A small, acidic protein poses an awkward chemical problem. Its nonpolar side chains lie among carboxylates and hydroxyls that are well served by water, so a binder must bury the former without stranding the latter. The target here was such a protein, a putative acyl carrier protein from Actinomycetes, and the binder was a helical miniprotein of 93 residues.

The target sequence, possibly one domain of the full protein, was: MQQDGNSVVVDRARFAELRDLAAEIFSATPEEVEAAESFVDDLGADSLLAIELVSRLEQVYDVVVDPEDIPLLVDLNTTYRVVAAGAGW

The binder began as: SKEADFLIDSLDLLEKLLKEKKDSPEAPEVVKLVKEVFRELRKLVEKNGSEKIVKIFRPMYNRIERLNSAKSQYIIVKFYKKAIVEQIEKENQ

Modelled complex:
Amino acid sequence: MQQDGNSVVVDRARFAELRDLAAEIFSATPEEVEAAESFVDDLGADSLLAIELVSRLEQVYDVVVDPEDIPLLVDLNTTYRVVAAGAGW
Amino acid sequence: SKEADFLIDSLDLLEKLLKEKKDSPEAPEVVKLVKEVFRELRKLVEKNGSEKIVKIFRPMYNRIERLNSAKSQYIIVKFYKKAIVEQIEKENQ
Repeated sequence: MQQDGNSVVVDRARFAELRDLAAEIFSATPEEVEAAESFVDDLGADSLLAIELVSRLEQVYDVVVDPEDIPLLVDLNTTYRVVAAGAGW
Repeated sequence: SKEADFLIDSLDLLEKLLKEKKDSPEAPEVVKLVKEVFRELRKLVEKNGSEKIVKIFRPMYNRIERLNSAKSQYIIVKFYKKAIVEQIEKENQ
């Protein structure tokens, strides 16, 4: 659990799980995933890997990703916020 | 292939229609039309599509069928169409 000026509460275990999942999908290290400002630009993710990420997130966390949130799945922090909201963390 | 070209052309037309109409009073009718076209495209893809194309199209179809917003349909068509085009290009190499 972590906080600063924002109202978002981060579950460190869930964050690490998400990071490791993305690292597997994008064939990157966890450090590279955390540092990436864009999965596409920084990790070389393409459209199939982005679809894989959405599908894996829905399967692992039993969520349905809102289409309007799909463009937000561009880095780890924003992806965490989308999944946390959907999963009720 | 002719089937792959038809799929791409159909998705291009749906994307353009959604882009044009998503903020208009016609949006609810467009949502219904897009679902009807996707039901026909599903038949084409199930009959003629490669394994990887079916893998991309099936989740796209499922999302379109459940959506009631033209804005949401537009986002889905843009996102998945890119993957379908890229996959068809790989298969033609």

Each round edited the best design so far, called the current lead. All structures, and all verdicts on whether binding rose, fell or held, were computed rather than measured.

Round 1 made the edit S72->A in the binder's helix 4. The starting design could not be placed reliably on the target, so the serine had no assignable partners. The edit was predicted to leave binding about unchanged. Removing the hydroxyl produced no settled binding mode either, and the starting design remained the current lead.

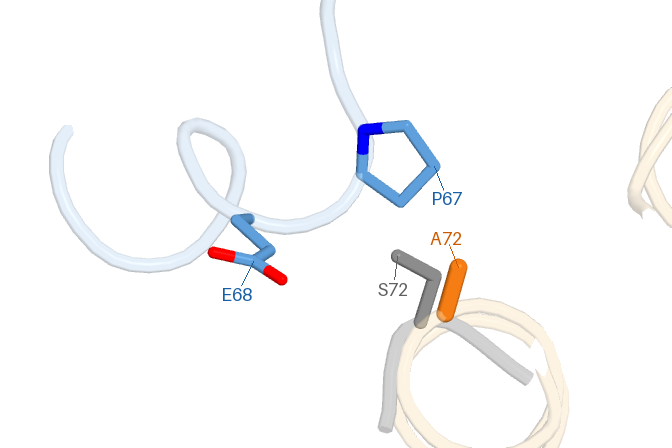
Binder edit S72->A near target P67 and E68, with the old side chain gray, the new one orange and target residues blue, as in all the close-ups. Here and below, any dashes link polar atoms that lie close in one sampled model; a bond that most other predictions lack is treated as absent in the text.

Round 2 tried F79->Y, adding a hydroxyl to a helix 4 ring whose partners were likewise undefined. The predicted call was enhanced binding. A definite complex emerged, with Y79 resting against target I51, I70 and P71. Such nonpolar side chains suit an aromatic ring, although these contacts did not explain why the hydroxyl helped. The edit was carried forward.

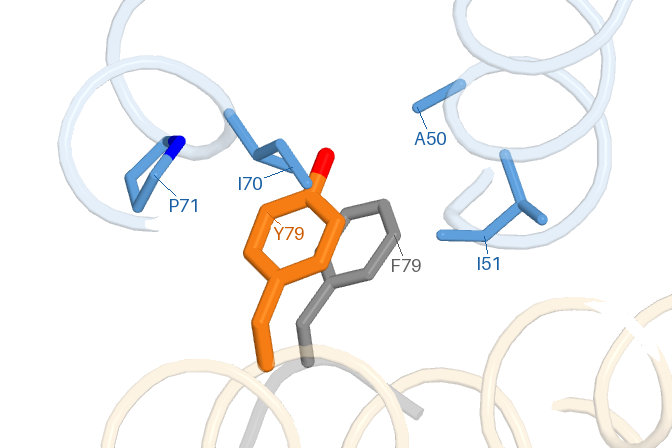
Binder edit F79->Y with target A50, I51, I70 and P71.

Round 3 introduced A83->I in helix 4, where the alanine's methyl group lay against target S47. With isoleucine present, the binder's hold was expected to loosen greatly. The variant had no dependable placement, perhaps because a branched side chain could not fit where the helix ran close to the target. A83 was kept.

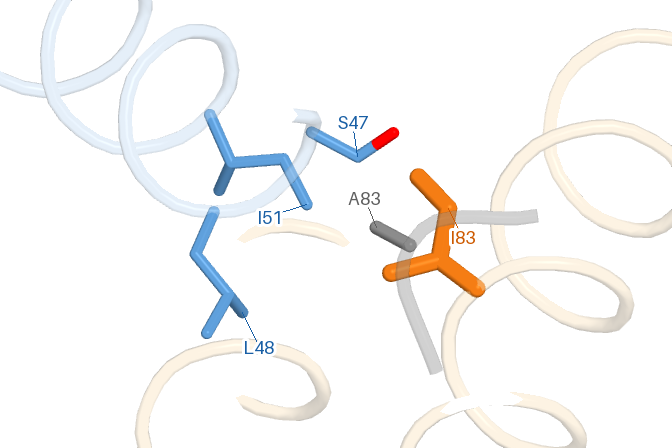
Binder edit A83->I with target S47, L48 and I51.

In round 4, K52->I replaced a helix 3 lysine that leaned on target L48. The edit was predicted to make a looser binder than the current lead. I52 only grazed L48, and binder R63 lost its contact with target I70. Isoleucine is the more hydrophobic residue, but it probably lacked the reach of lysine's flexible chain. The edit was dropped.

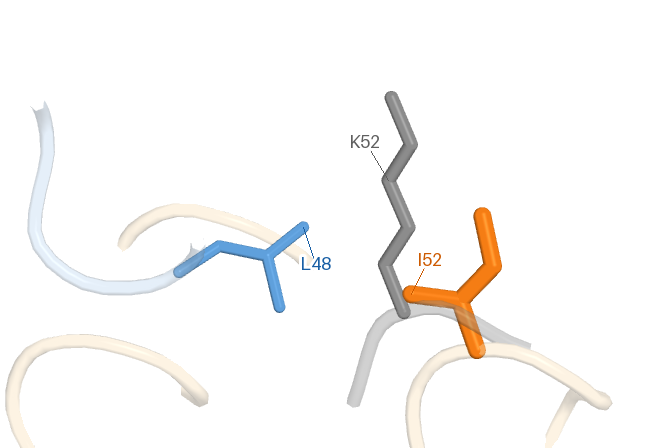
Binder edit K52->I with target L48.

Round 5 tested R66->K in helix 3, where the arginine just brushed target V64. Versus the current lead, the variant was predicted to bind worse. It no longer adopted a well-defined position, even though the positive charge was conserved. So marginal a contact did not account for the loss, and R66 stayed.

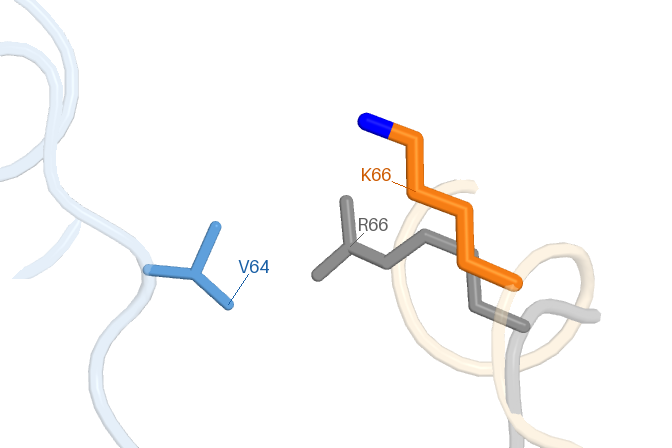
Binder edit R66->K with target V64.

Round 6 made the edit L67->V in the binder loop after helix 3, where the leucine sat against target P67. This greatly weakened predicted binding. No reliable complex was obtained. Valine is shorter and branches nearer the backbone, so it may have fallen short of the proline ring or strained the loop. L67 was retained.

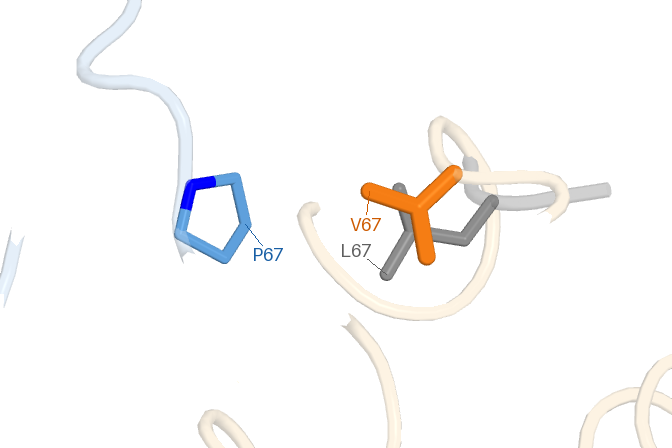
Binder edit L67->V with target P67.

Round 7 examined S72->V, at a serine that in the current lead also lay against target P67. The prediction was for sharply reduced binding. The binder's placement again became uncertain, suggesting that valine was too bulky for this close approach. The smaller alanine had been neutral, though in a design with no defined interface to disturb. S72 stayed.

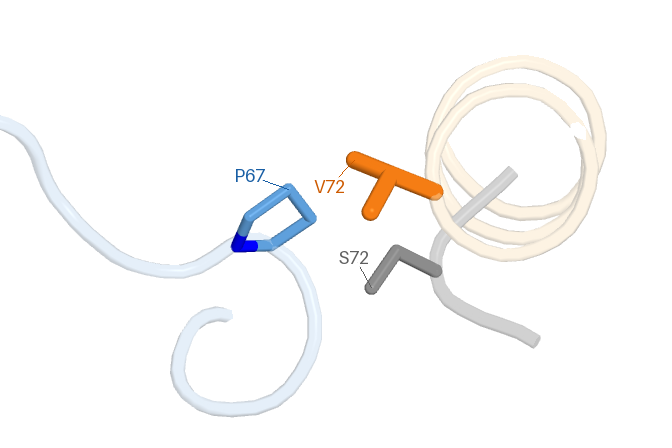
Binder edit S72->V with target P67.

In round 8, P59->D replaced a proline within helix 3 that made glancing contact with target I51 and S55. With aspartate in place, the modelled hold on the target tightened. D59 itself only skimmed S55, and the larger changes lay elsewhere. Binder A83 gained contact with target L48, and binder E86 settled against target D46 despite their like charges. Meanwhile binder K52 left target L48, binder K55 lost its salt bridge to target E52, and binder R63 left target I70. Proline cannot donate a backbone hydrogen bond, so its removal may have regularized helix 3 and let helix 4 seat more closely. This design, carrying Y79 and D59, became the current lead.

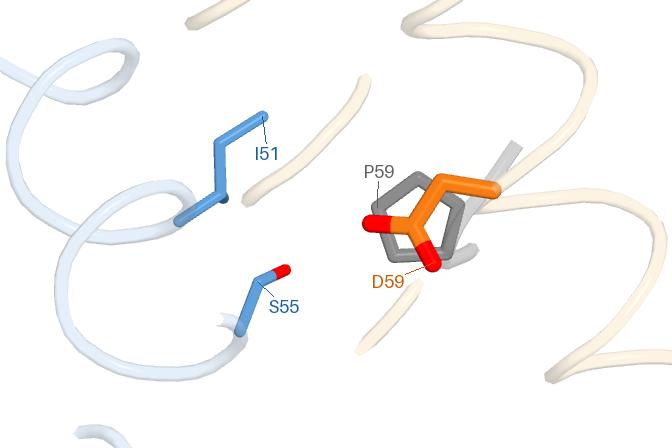
Binder edit P59->D with target I51 and S55.

Round 9 combined I56->N in helix 3 with Q87->M in helix 4. Both original residues rested on target L48. The pair was predicted to yield a looser binder. N56 found no lasting partner, M87 scarcely reached L48, and binder E86 lost a hydrogen bond to target S47 along with its own contact with L48. Uncovering the leucine was a plausible cost, but the two edits could not be judged separately. Neither was kept.

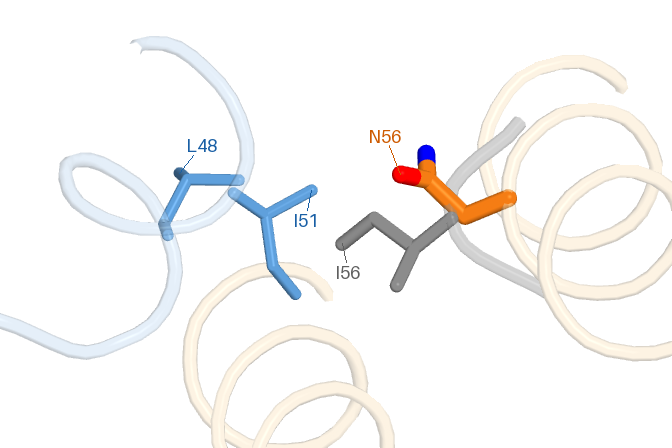
Binder edit I56->N with target L48 and I51.

Round 10 tried Y79->F, removing the hydroxyl from a ring that now lay on target I70 and P71. Compared with the current lead, the variant bound worse in the calculation. F79 met target A50, I51 and I70, binder I75 reached target E68, and binder K90 formed a salt bridge with target D46. However, binder E86 lost its packing against target D46 and L48 and its hydrogen bond to the L48 backbone. Those losses may have outweighed the gains, and the current lead kept Y79.

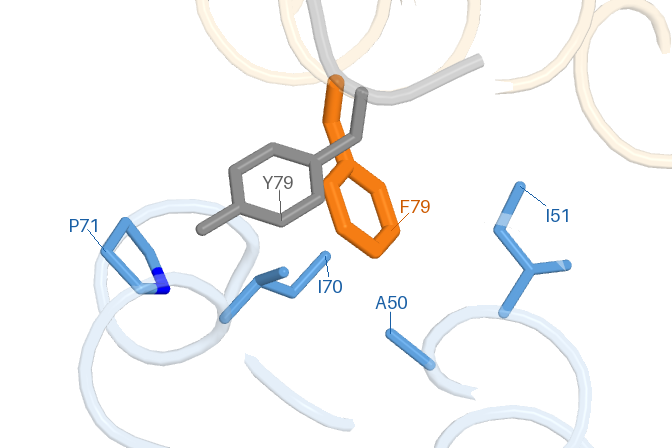
Binder edit Y79->F with target A50, I51, I70 and P71.

Round 11 introduced A83->F, at an alanine that by then touched both target S47 and L48. The edit severely weakened computed binding. F83 lay against target S47 and I51, and helix 3 made new contacts, through K52 with target L48 and through I56 and D59 with target I51. Binder E86, however, parted from target D46 and lost its hydrogen bond to the S47 backbone. The ring probably propped this end of helix 4 away from the target, and the edit was discarded.

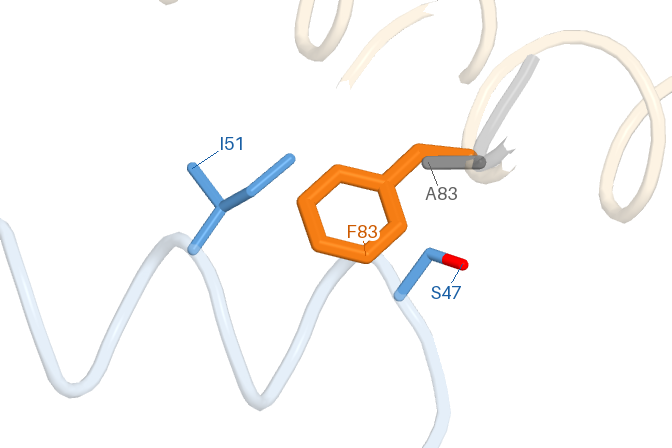
Binder edit A83->F with target S47 and I51, the old binder superimposed on the new pose.

Round 12 tested A83->L at the same contact with target S47 and L48. The predicted call was much reduced binding. L83 touched S47 and made a backbone hydrogen bond to it, but the binder shifted, bringing its K55 onto target L48. Binder E86 again lost its contact with target D46 and its bond to the S47 backbone. The extra volume apparently fitted only at the price of displacement, so the alanine remained.

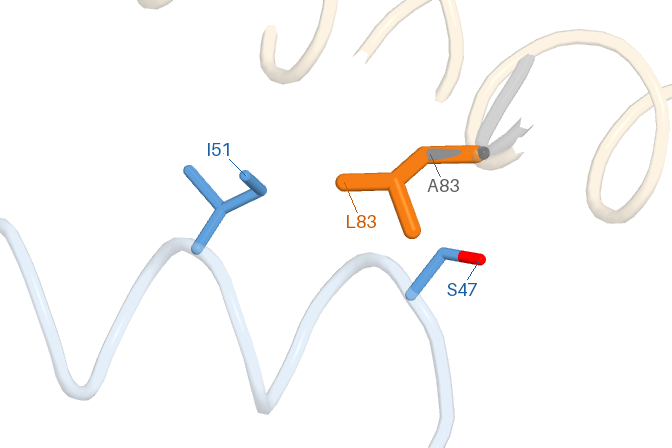
Binder edit A83->L with target S47 and I51, the old binder overlaid on the new pose.

Round 13 paired R63->N with Q87->V. The helix 3 arginine formed a salt bridge with target E58, while the glutamine lay against target L48. With both edits present, the hold was expected to slacken greatly. No trustworthy arrangement of the two chains emerged. A short, neutral asparagine cannot replace an ion pair, and valine is a poorer helix former than glutamine, so either edit could have contributed. Both were set aside.

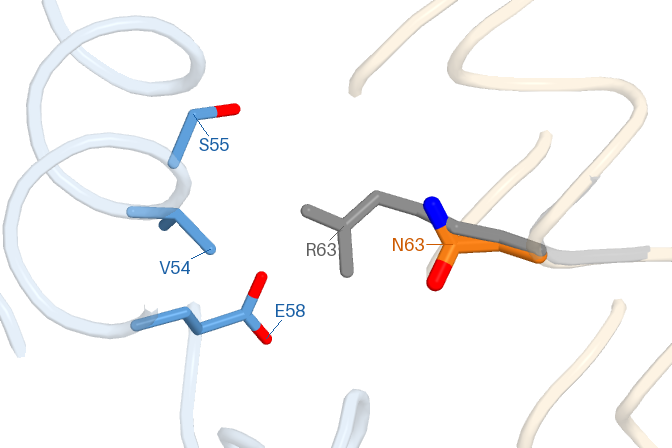
Binder edit R63->N with target V54, S55 and E58, the variant superimposed on the earlier design's pose.

Round 14 joined D59->A to I75->Y. The aspartate lightly touched target S55, and the helix 4 isoleucine rested on target P67 and P71. Together the edits were predicted to make a far looser binder. A59 had no persistent contact, and Y75 lay on target P67 and E68. Binder K55, K71 and K90 gained salt bridges to target E52, E68 and D46, respectively, while binder L67, A83 and E86 lost their packing on target P67, L48 and D46. The new ion pairs seemed poor compensation for lost fit, though neither edit could be singled out. The current lead stood.

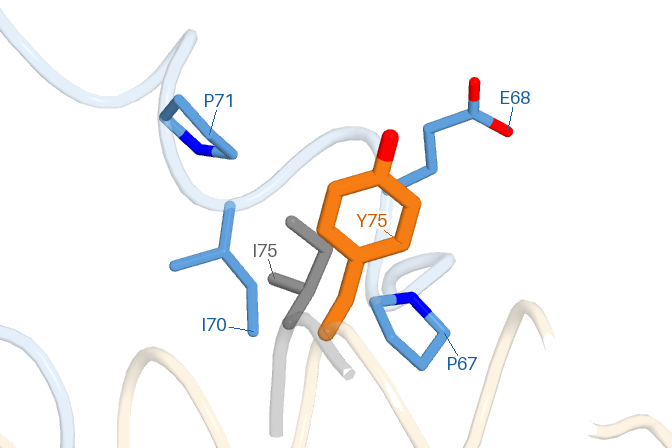
Binder edit I75->Y with target P67, E68, I70 and P71.

In round 15, R63->L and Q87->E replaced the binder's partners for target E58 and L48. Against the current lead, the variant was computed to bind far worse. Its position on the target was unresolved. Leucine offered E58 no countercharge, and the glutamate added negative charge near an acidic surface. Either might have been costly, and neither was adopted.

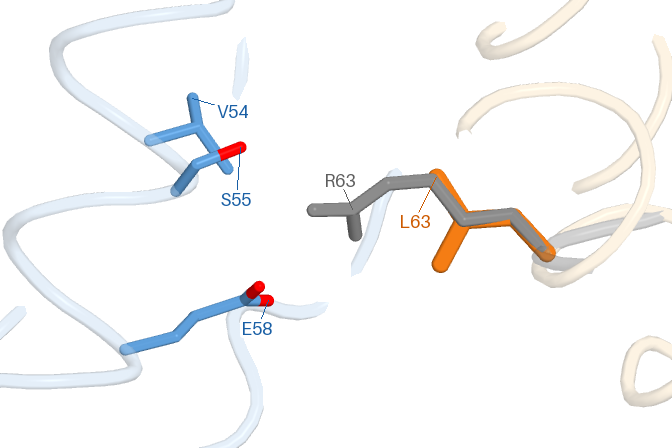
Binder edit R63->L with target V54, S55 and E58, the variant overlaid on the earlier design's pose.

Round 16 combined R63->V, at the salt bridge to target E58, with S69->N, at a loop serine that only grazed target E68. The pair greatly weakened predicted binding. Once more there was no settled complex, this time with binder Q87 intact. Loss of the arginine was the common thread with rounds 13 and 15, which implicated its salt bridge, although R63 was never edited alone. Both edits were dropped.

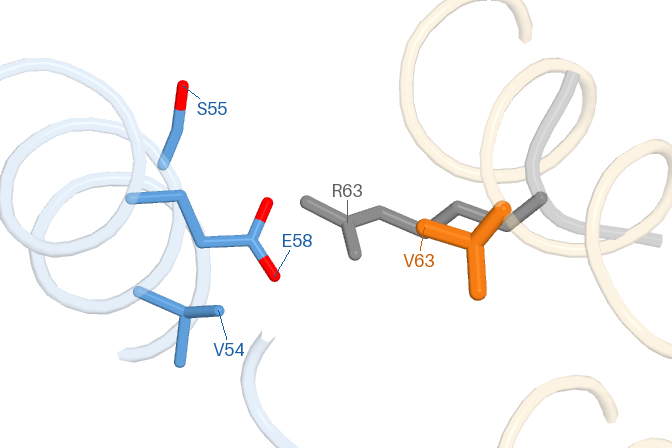
Binder edit R63->V with target V54, S55 and E58.

Round 17 made the edit I56->W, where the helix 3 isoleucine sat against target L48. The computed verdict was reduced binding. The indole spread across target L48, I51 and E52, binder I75 reached target I70, and binder Y79 reached target A50 and I51. Yet target S47 lost its contact with binder A83 and its backbone and side-chain hydrogen bonds with binder E86. Broader nonpolar contact apparently did not repay the disruption of that polar site. I56 was kept.

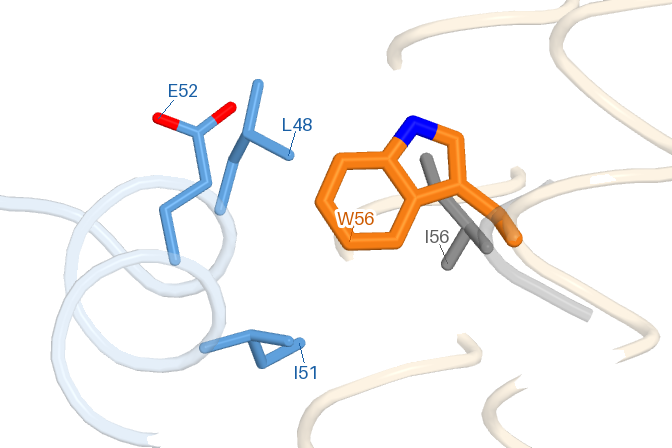
Binder edit I56->W with target L48, I51 and E52.

Round 18 tried A83->Q, placing a flexible, polar side chain where alanine met target S47 and L48. With glutamine there, the predicted hold loosened sharply. The binder could not be placed with any assurance, and A83 stayed. Branched, aromatic and polar replacements had all fared badly, which pointed to size as the likely limit.

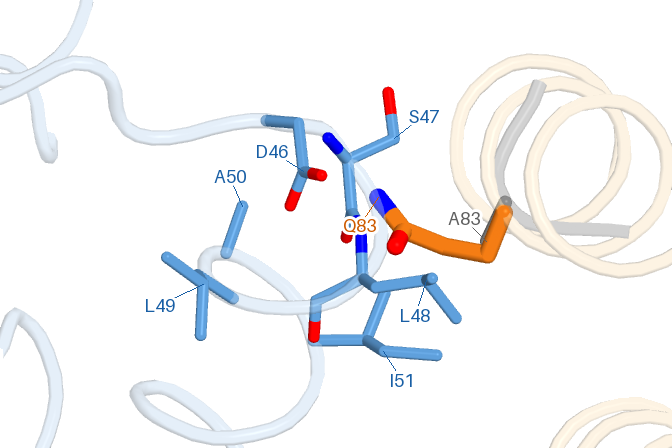
Binder edit A83->Q with target D46, S47, L48, L49, A50 and I51, the variant superimposed on the earlier design's pose.

Round 19 paired I75->E with Y79->F, a turn apart on helix 4. The isoleucine lay on target P67 and P71, and the tyrosine on target I70 and P71. The pair was predicted to make a tighter binder than the current lead. F79 nestled among target A50, I51, V54 and I70, E75 lay along target P67 and E68, and binder K71 gained contact with E68. Binder A83 left target L48, and binder E86 gave up packing on target D46 and S47 while still hydrogen bonding to S47.

Because Y79->F alone had been unfavorable in the same background, I75->E made the difference, at least alongside phenylalanine. The glutamate may have let the ring settle further into the nonpolar patch, with nearby binder K71 perhaps tempering repulsion from target E68. Both edits were carried forward.

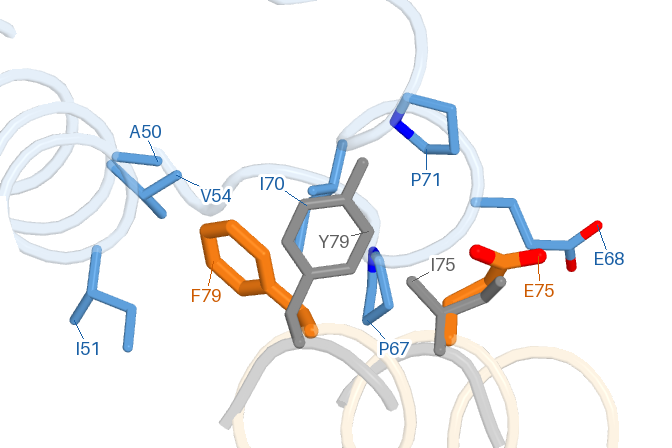
Binder edits Y79->F and I75->E with target A50, I51, V54, P67, E68, I70 and P71.

The design from round 19 was the best overall, with a confidently modelled interface and far better predicted binding than the start. Since position 79 had returned to phenylalanine, its only net edits were P59->D and I75->E.

Its sequence was: SKEADFLIDSLDLLEKLLKEKKDSPEAPEVVKLVKEVFRELRKLVEKNGSEKIVKIFRDMYNRIERLNSAKSQYEIVKFYKKAIVEQIEKENQ

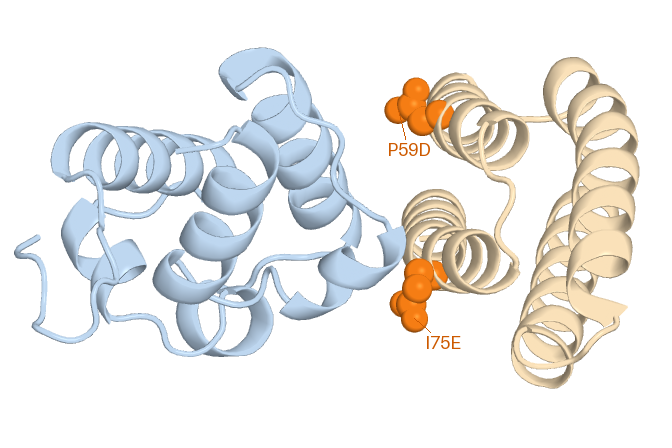
The whole final complex, with the target pale blue, the binder pale orange and the side chains that differ from the start shown as orange spheres.

For this target, the predictions favored a binder that laid helix 4 across a nonpolar center. An aromatic ring at binder position 79 covered target A50, I51, V54 and I70, with phenylalanine coming out ahead when E75 accompanied it. Beside the ring, binder Y80 met target I51, and a medium-sized aliphatic residue, binder I56, met target L48. Target P67 was enclosed by binder L67, S72, E75 and I76, where leucine at 67 and a small residue at 72 were each preferred to valine. In helix 3, aspartate served better than proline at position 59.

Polar contacts bordered this center. Binder R63 paired with target E58, binder K90 paired with target D46, and binder E86 hydrogen bonded to the side chain and backbone of target S47, an approach that seemed to need a residue as small as alanine at binder position 83. The predictions disfavored added bulk at that position, every combination that removed R63, and extra packing or salt bridges gained at the expense of the close fit around target S47 and P67.